This target is the antitoxin Xre/MbcA/ParS-like toxin-binding domain-containing protein from Pseudoalteromonas.

Target sequence: MSQEQDAWEKFLSLCQKGFISCTFSDELTEVCGGDANVASVVYYHNKDNALKWMRSKVPALKDKTPAFCARSDMPLLKTVLMSFPC

Starting antibody, heavy-chain and light-chain variable domains, each numbered sequentially from its first residue: VH: EVQLVESGGGLIQPGGSLRLSCVVSGFTVSESPISWIRQAPGKGLEWVSVILLRDITLYADSVKGRFTISRDSSQNTLYLQMNSLRAEDTAVYYCARKDFFSVAWGQGTLVTVSS VL: DIQMTQSPSPLSASVGDRVTITCQASQDINQHLNWYQQKPGKAPKLLIHDASSLQAGVPSRFSGSGSGTDFTFTISSLQPEDIATYYCQQSTLQGSTFGGGTKVEIK

Predicted complex (target, then binder):
């Protein structure tokens, strides 16, 4: 596995734990293209604002929406969701 | 094991240009987000810029349009090109890498912008 | 840029006192708030990430809480080695911003 994919898997386990408390997990998963793992990371970053964020333009996504990227460029969405400015 | 070493600071006149370097070891410069953070003498910390995976870049409003962050994987080096420098850009400049569980900072390099 | 308003600045307290520092974000940043400690001449040290998660090796007298826009950093019993400047930092997918800092002194 690539170093990027290993980092994704480690971070993902953290996000899955938090996703248990999401009361709209089915809807968020659907907006994330059916990918519950991506949905859990979106929820980690955004919590109750997760659906709103999926519909908002994001500068790190070249001003595209995360929902658009989930359909057209999932690698970009995953890359941005894994990125965390320090 | 992870190390970041800044260089390229110095004395420059207002309006001048300077390029800072951050040589990294213990990881590949392209495998994680890396930021520039600055601190004016006796003042607080100010985030300047980050380069993310796939070369996505973000800038603080105070430097947008004047500073450019980049990296060169062949030299394992991060850069900050600073143009149109102002007195308020005087600071120690740090590069830093943070993942979800750890953070590493360089020692800093001083940039002084003065007539 | 998201503004971070940190208070108080400065702060004087006695050894053993409970010290509380607050940060307020200009926008909802969920839990994406870090706390750093910086001593003179040293690089900042990350104490708390994600509002409340302590870094390894950080004493349990340090804690953080909050989400959304209002965040609190607490030292439950101030020690002499805790003299430092403390910064909050928001770190979201929009970028990052530090608070103005709180210098903590022993009176």
């Amino acid at each position: 596995m690539s170093q990027e994919q290993d980092a994704w898997e480690k971070f993902l386990s953290l996000c899955q734990k938090g996703f248990i408390s999401c009361t709209f997990s089915d809807e968020l998963t659907e907006v994330c293209g059916g990918d519950a793992n991506v949905a859990s990371v979106v929820y980690y970053h955004n919590k109750d604002n997760a659906l709103k964020w999926m519909r908002s333009k994001v500068p790190a996504l070249k001003d595209k929406t995360p929902a658009f990227c989930a359909r057209s460029d999932m690698p970009l969405l995953k890359t941005v969701l894994m990125s965390f400015p320090c | 094991e992870v190390q970041l070493v800044e260089s390229g600071g110095g004395l420059i006149q207002p309006g001048g240009s300077l390029r800072l370097s951050c040589v990294v070891s213990g990881f590949t410069v392209s495998e994680s987000p890396i930021s520039w953070i600055r601190q004016a003498p006796g003042k607080g910390l100010e985030w300047v810029s980050v380069i993310l995976l796939r070369d996505i870049t973000l800038y603080a409003d105070s430097v947008k349009g004047r500073f450019t962050i980049s990296r060169d994987s062949s030299q394992n080096t991060l850069y900050l090109q600073m143009n149109s420098l102002r007195a308020e850009d005087t600071a120690v400049y740090y590069c830093a890498r943070k993942d979800f569980f750890s953070v590493a900072w360089g020692q800093g390099t001083l940039v002084t912008v003065s007539s | 840029d998201i503004q971070m308003t940190q208070s108080p600045s400065p702060l004087s307290a006695s050894v053993g006192d409970r010290v509380t520092i607050t940060c307020q974000a200009s926008q909802d940043i969920n839990q994406h708030l870090n706390w750093y400690q910086q001593k003179p001449g040293k690089a900042p040290k990350l104490l708390i990430h994600d509002a409340s998660s302590l870094q390894a090796g950080v004493p349990s007298r340090f804690s953080g809480s909050g989400s959304g826009t209002d965040f609190t950093f607490t030292i439950s019993s101030l020690q002499p080695e805790d003299i430092a400047t403390y910064y909050c930092q928001q770190s979201t997918l929009q970028g990052s911003t530090f608070g103005g800092g709180t210098k903590v002194e022993i009176k």

Every structure and every effect on binding described here was computed by a structure prediction model, and none was measured.

## Variant 1: heavy-chain Arg54Phe and Phe100Met

With heavy-chain Arg54Phe and Phe100Met made together, the variant was predicted to bind much more weakly than the baseline, here the starting design, which was kept. In that baseline, Arg54 in CDR-H2 lay against target Leu76 and Thr79, while Phe100 in CDR-H3 lay against target Phe11. The model could not place either new side chain reliably, so their contacts cannot be described. One possible reason is that Phe54 gave up arginine's positive charge, but the pair leaves the blame undivided.

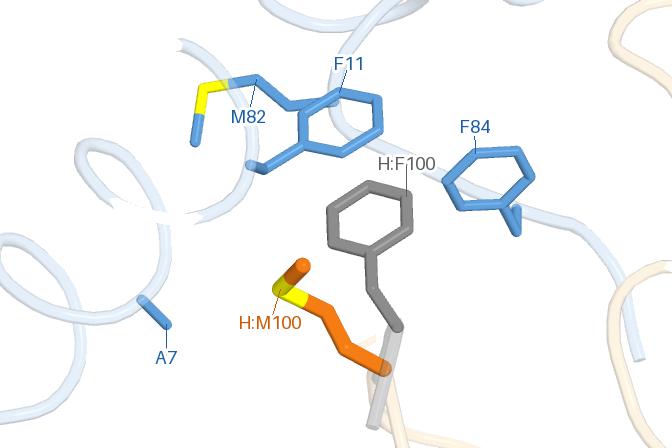
Close-up of heavy-chain Phe100Met, with the old side chain in gray, the new one in orange and target residues Ala7, Phe11, Met82 and Phe84 in blue. Throughout, dashed lines are the polar contacts of just the one model drawn; the text counts only contacts that most of the models share.

## Variant 2: heavy-chain Ile56Trp

Heavy-chain Ile56Trp, a single replacement in CDR-H2, was predicted to bind more weakly, and the baseline stayed in place. Ile56 had been touching target Ala60 and Leu76, two hydrophobic residues. Tryptophan is also largely hydrophobic but far bulkier, so it may have been too large for the space. The predicted pose was too uncertain to show where it went.

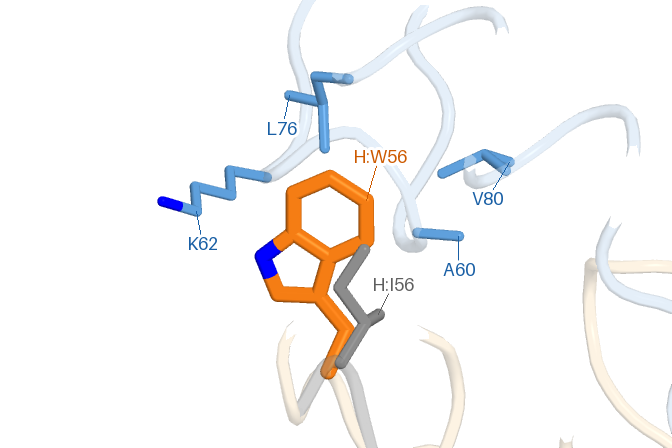
Heavy-chain Ile56Trp laid onto the earlier design's pose, near target Ala60, Lys62, Leu76 and Val80.

## Variant 3: heavy-chain Ile56Lys and light-chain Gly95Arg

Heavy-chain Ile56Lys was combined with light-chain Gly95Arg, and the variant was predicted to bind much more weakly than the unchanged baseline. Ile56 again started out against target Ala60 and Leu76; Gly95, in CDR-L3, had no steady contact with the target. Neither new side chain could be placed with confidence. Lysine's charge probably suits a hydrophobic spot poorly, though the added arginine may have contributed to the loss.

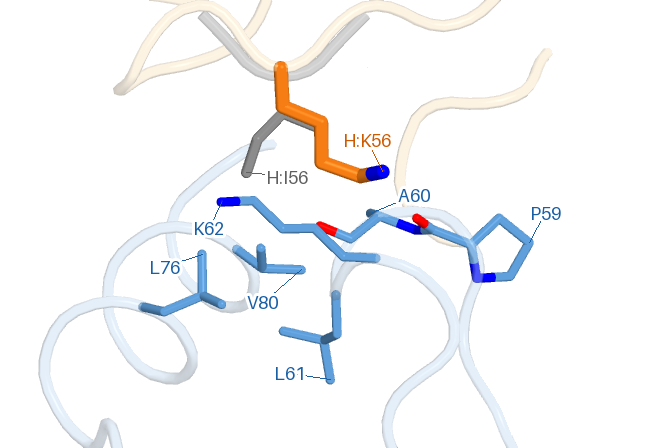
Heavy-chain Ile56Lys laid onto the earlier design's pose, near target Pro59, Ala60, Leu61, Lys62, Leu76 and Val80.

## Variant 4: heavy-chain Asp99Phe and light-chain Leu93Phe

Heavy-chain Asp99Phe and light-chain Leu93Phe together were predicted to bind more tightly, so both were carried forward in a new baseline. Asp99, in CDR-H3, had made no steady contact; Phe99 lay against target Glu4. In CDR-L3, Leu93 had touched target His45 and Trp53, and Phe93 kept both while adding Val80, Leu81 and Phe84. Elsewhere, heavy-chain Arg97 gained a salt bridge with target Glu4, and light-chain Asn30 lost its contact with target Lys47. The larger aromatic ring at position 93 plausibly covered more hydrophobic surface, but the two replacements were not separated.

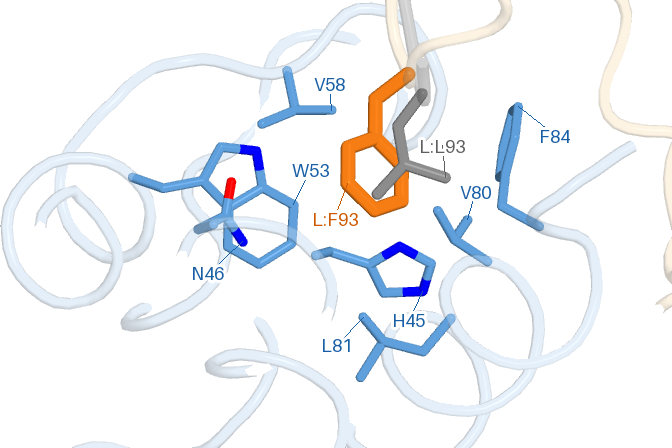
Close-up of light-chain Leu93Phe with target His45, Asn46, Trp53, Val58, Val80, Leu81 and Phe84.

## Variant 5: heavy-chain Ile56Met and light-chain Phe93Tyr

Heavy-chain Ile56Met with light-chain Phe93Tyr was predicted to bind more weakly than the new baseline, which was retained. Met56 kept target Leu76 but exchanged Ala60 for Val80. Tyr93 held on to target His45, Trp53, Val80 and Leu81, but touched Val58 instead of Phe84. Heavy-chain Leu52 also lost target Phe84, and Arg97 lost its salt bridge with target Glu4. Tyrosine's added polar hydroxyl may be unwelcome among these mostly hydrophobic neighbors, though Met56 could equally be at fault.

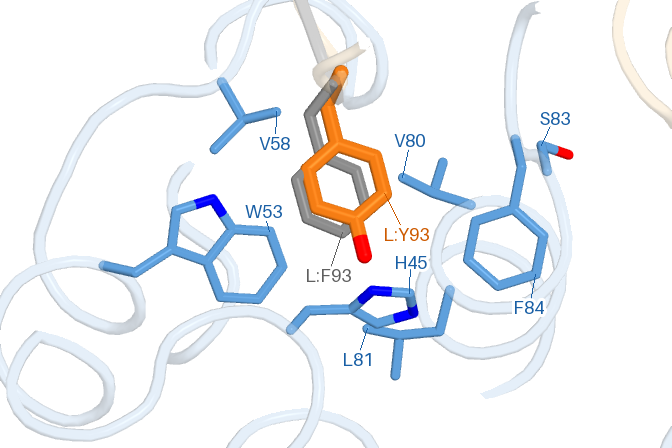
Close-up of light-chain Phe93Tyr with target His45, Trp53, Val58, Val80, Leu81, Ser83 and Phe84.

## Variant 6: heavy-chain Leu58Trp and light-chain Asn30Asp

Heavy-chain Leu58Trp plus light-chain Asn30Asp was predicted to bind more weakly, leaving the baseline as it was. Leu58, in CDR-H2, had rested on target Pro59 and Ala60; Trp58 kept only Pro59. In CDR-L1, the Asn30 side chain had hydrogen-bonded to the backbone of target His45 and touched Asn46, whereas Asp30 touched only Lys47. Contacts from heavy-chain Leu52 to target Phe84, heavy-chain Arg54 to Thr79 and light-chain Asp28 to Asn49 disappeared too. Opposite charge near Lys47 apparently did not make up for these losses.

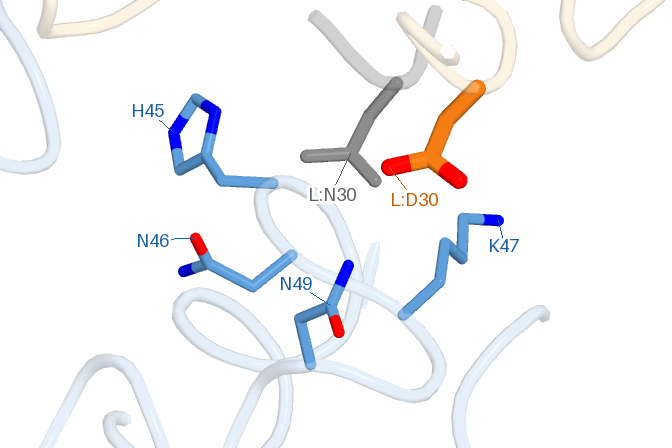
Close-up of light-chain Asn30Asp with target His45, Asn46, Lys47 and Asn49.

## Variant 7: heavy-chain Arg54Lys and Leu58His

Heavy-chain Arg54Lys and Leu58His, both in CDR-H2, were predicted to bind more weakly as a pair, and the baseline did not change. Arg54 had formed a salt bridge with target Asp73 and lain against Leu76 and Thr79. Lys54 only grazed Leu76, and His58 had no steady contact in place of leucine's with target Pro59 and Ala60. New contacts from heavy-chain Val50 to target Pro85 and from light-chain Gln89 to the backbone of Cys86 did not rescue the variant. Keeping a positive charge at position 54 was seemingly not enough.

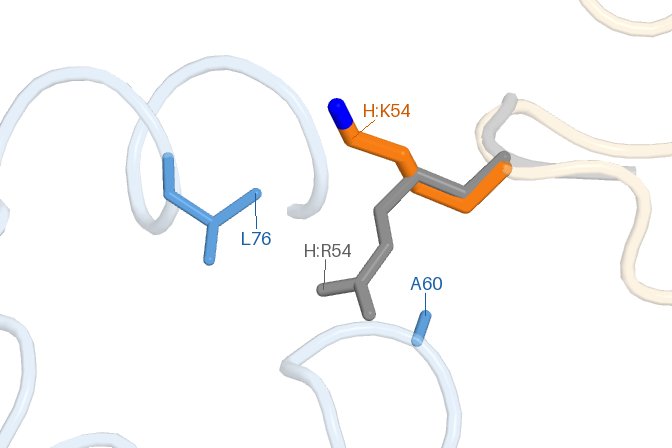
Heavy-chain Arg54Lys, with the old binder laid onto the new pose, near target Ala60 and Leu76.

## Variant 8: heavy-chain Pro33Thr and light-chain Asp50Glu

Heavy-chain Pro33Thr and light-chain Asp50Glu together were predicted to bind about as tightly as the baseline, so neither was adopted. Pro33, in CDR-H1, had touched target Ser83 and Cys86; the Thr33 side chain instead hydrogen-bonded to the backbone of Ser83. In CDR-L2, Glu50 preserved the hydrogen bond that Asp50 made to target Tyr44, as its matching acid group would allow. Heavy-chain Leu58 gained target Phe84, while Arg97 lost its salt bridge with Glu4.

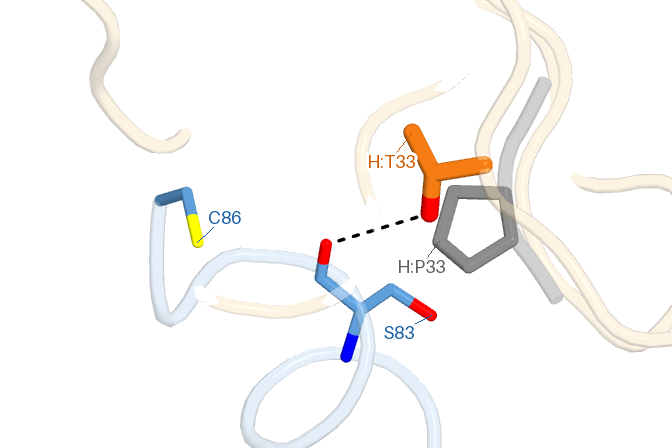
Close-up of heavy-chain Pro33Thr with target Ser83 and Cys86.

## Variant 9: heavy-chain Arg54Ala and Leu58Glu

Heavy-chain Arg54Ala and Leu58Glu were predicted to bind more weakly in combination, and the baseline was kept. Ala54 lost the salt bridge with target Asp73 and made only slight contact with Thr79. Glu58 likewise kept just a trace of leucine's contact with Pro59. Light-chain Gln89 and Ser91 picked up target Cys86 and Pro85, but heavy-chain Leu52 lost Phe84 and Ile56 lost Leu76. Alanine is probably too short, and uncharged besides, to replace arginine here.

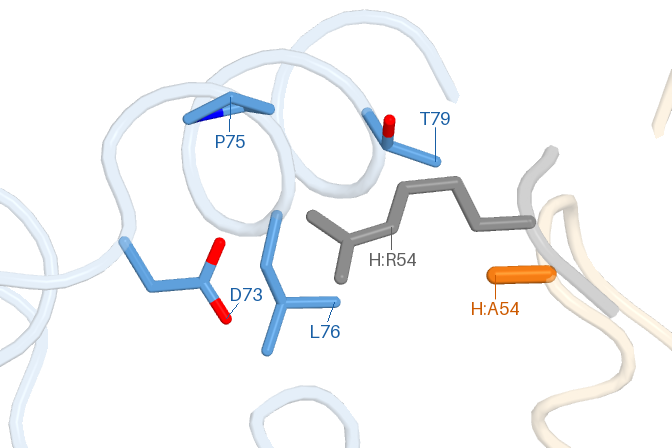
Close-up of heavy-chain Arg54Ala with target Asp73, Pro75, Leu76 and Thr79.

## Variant 10: heavy-chain Arg54Leu

Heavy-chain Arg54Leu, tried alone, was predicted to bind more weakly, so the baseline held. Leu54 stayed against target Thr79 but lost both Leu76 and the salt bridge with Asp73. With no second replacement to share the blame, this result points to arginine itself being useful, perhaps because leucine cannot pair with the acidic Asp73.

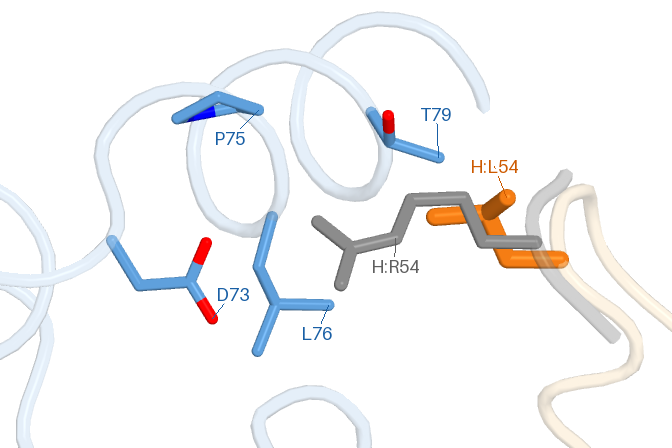
Close-up of heavy-chain Arg54Leu with target Asp73, Pro75, Leu76 and Thr79.

## Variant 11: light-chain Gln31Asp and Phe93Leu

Light-chain Gln31Asp and Phe93Leu were predicted to bind more weakly together, and the baseline remained. In CDR-L1, the Gln31 side chain had hydrogen-bonded to the backbone of target Tyr44; Asp31 formed a salt bridge with Lys47 instead. Leu93 kept target His45, Trp53 and Val80 but lost Leu81 and Phe84, as might be expected of a smaller side chain. Several heavy-chain contacts also shifted, with gains at target Phe84, Pro85 and Cys86 and losses at Phe84 and Pro59.

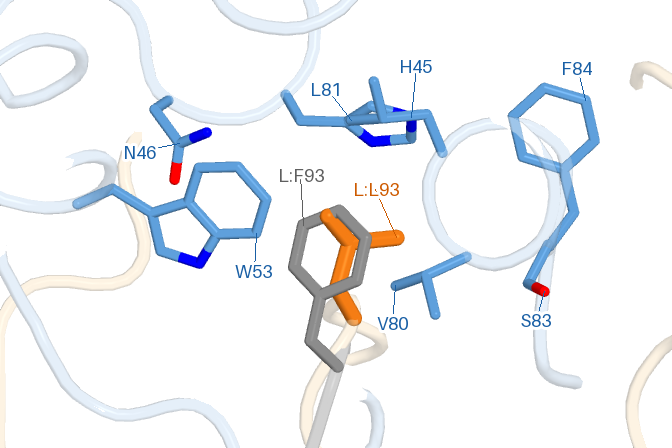
Close-up of light-chain Phe93Leu, made with Gln31Asp, near target His45, Asn46, Trp53, Val80, Leu81, Ser83 and Phe84.

## Variant 12: heavy-chain Leu52His and light-chain Phe93Leu

Heavy-chain Leu52His with light-chain Phe93Leu was predicted to bind more weakly than the baseline, which was not replaced. Leu52, in CDR-H2, had touched target Ser83 and Phe84; His52 kept Ser83 and moved to Pro85. Leu93 now retained only His45. Heavy-chain Ser35 gained contact with target Cys86, while Leu58 lost Pro59. The smaller, non-aromatic Leu93 may again have covered too little, but His52 is an equally open suspect.

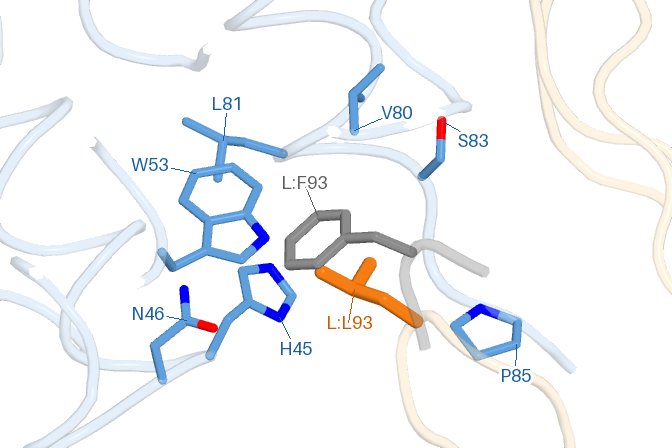
Close-up of light-chain Phe93Leu, made with heavy-chain Leu52His, near target His45, Asn46, Trp53, Val80, Leu81, Ser83 and Pro85.

## Variant 13: heavy-chain Leu52Ser and Lys98Arg

Heavy-chain Leu52Ser and Lys98Arg were predicted to bind more weakly as a pair, and the baseline went forward untouched. Ser52 exchanged leucine's contacts with target Ser83 and Phe84 for a hydrogen bond to Ser83. In CDR-H3, Arg98 touched target Cys86, just as Lys98 had, while Arg97 lost its salt bridge with Glu4. Serine's small, polar side chain likely gave up useful hydrophobic contact.

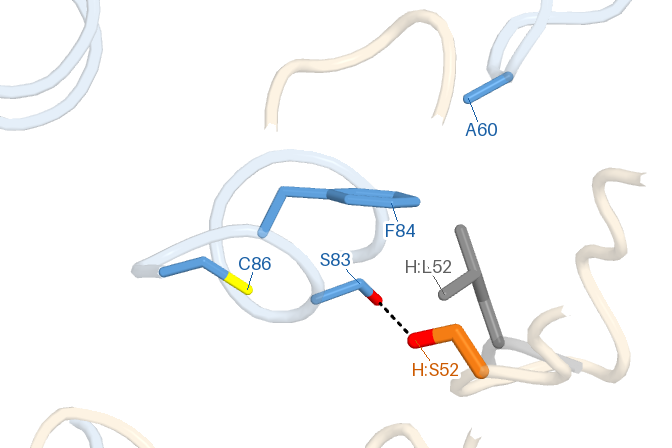
Close-up of heavy-chain Leu52Ser with target Ala60, Ser83, Phe84 and Cys86.

## Variant 14: light-chain His32Asn

Light-chain His32Asn, a lone replacement in CDR-L1, was predicted to bind much more tightly and became the new baseline. His32 had both touched target His45 and hydrogen-bonded to its backbone through the side chain. Asn32 kept that hydrogen bond but not the other contact, and light-chain Asp50 gained contact with target Tyr44. Asparagine's smaller size may have eased the fit, yet these modest changes do not explain so large a gain.

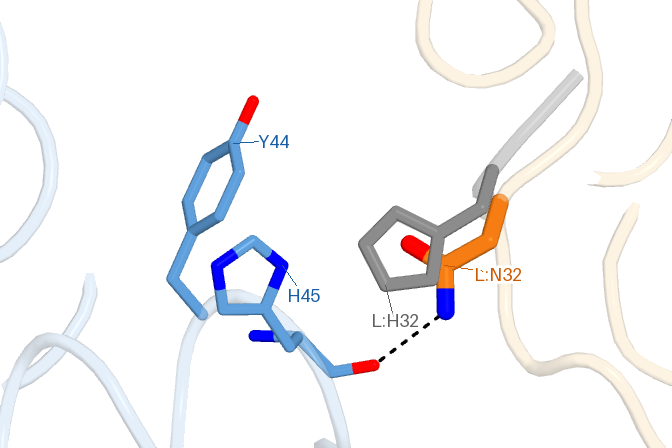
Close-up of light-chain His32Asn with target Tyr44 and His45.

## Variant 15: heavy-chain Glu31Ser and Lys98Arg

Heavy-chain Glu31Ser and Lys98Arg together were predicted to bind more tightly, and both entered the baseline. Glu31, in CDR-H1, had sat close to target Glu4, which carries the same negative charge; Ser31 stayed in contact and hydrogen-bonded to it. Arg98 kept target Cys86 and added Pro85. Relief of the charge repulsion is a plausible reason, but the share owed to each replacement is unknown.

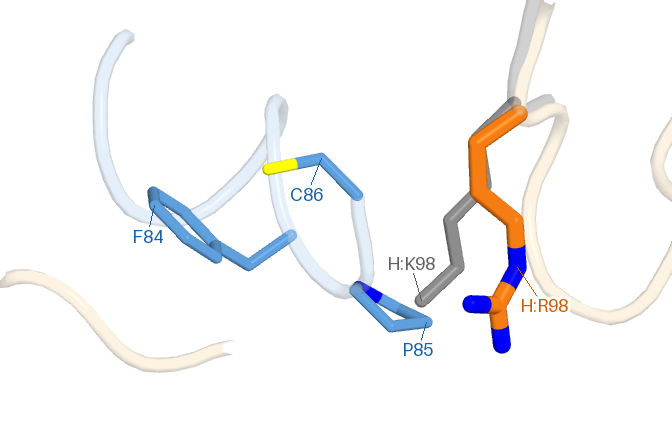
Close-up of heavy-chain Lys98Arg with target Phe84, Pro85 and Cys86.

## The final design

The overall best design was this last baseline, predicted to bind much more tightly than the start. It carries heavy-chain Glu31Ser, Lys98Arg and Asp99Phe, and light-chain His32Asn and Leu93Phe.

Final antibody, heavy chain and light chain: VH: EVQLVESGGGLIQPGGSLRLSCVVSGFTVSSSPISWIRQAPGKGLEWVSVILLRDITLYADSVKGRFTISRDSSQNTLYLQMNSLRAEDTAVYYCARRFFFSVAWGQGTLVTVSS VL: DIQMTQSPSPLSASVGDRVTITCQASQDINQNLNWYQQKPGKAPKLLIHDASSLQAGVPSRFSGSGSGTDFTFTISSLQPEDIATYYCQQSTFQGSTFGGGTKVEIK

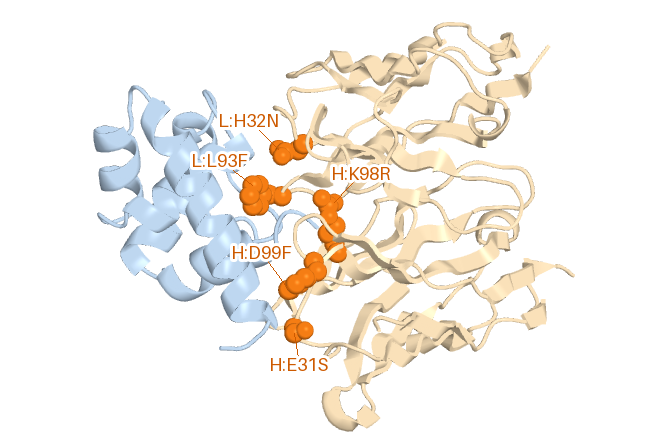
The whole final complex, with the target in pale blue, the binder in pale orange and the side chains that differ from the start as orange spheres.

## What this target wants from a binder

The predictions favor a mostly hydrophobic heavy-chain surface with arginine at position 54. Every replacement of Arg54 tried was predicted to weaken binding, and leucine did so alone. The final model shows Arg54 hydrogen-bonded to target Thr79, so the earlier salt bridge with Asp73 may not be its only role.

Nearby, they favor a medium-sized hydrophobic side chain at heavy-chain 52, 56 and 58, facing target residues such as Ser83, Phe84, Pro59 and Ala60. Tryptophan at 56 lost ground alone; the evidence against polar or charged side chains at these positions comes from paired replacements. Heavy-chain Phe99 and Phe100 meet the helix containing target Glu4, Ala7, Trp8 and Phe11, where aromatic side chains seem suitable, though neither was tested alone.

At light-chain 93, phenylalanine looks best among target His45, Trp53, Val80, Leu81 and Phe84; leucine and tyrosine both did worse, always with a partner. Light-chain 32 has the clearest lesson: asparagine was strongly favored over histidine. Light-chain Asn30 and Gln31 are best left as polar, uncharged residues, since aspartate at either accompanied weaker predicted binding.

Negative charge near target Glu4 is best avoided, with serine at heavy-chain 31 a reasonable choice. Heavy-chain 33 and light-chain 50 appear more tolerant, because changing both together made little predicted difference.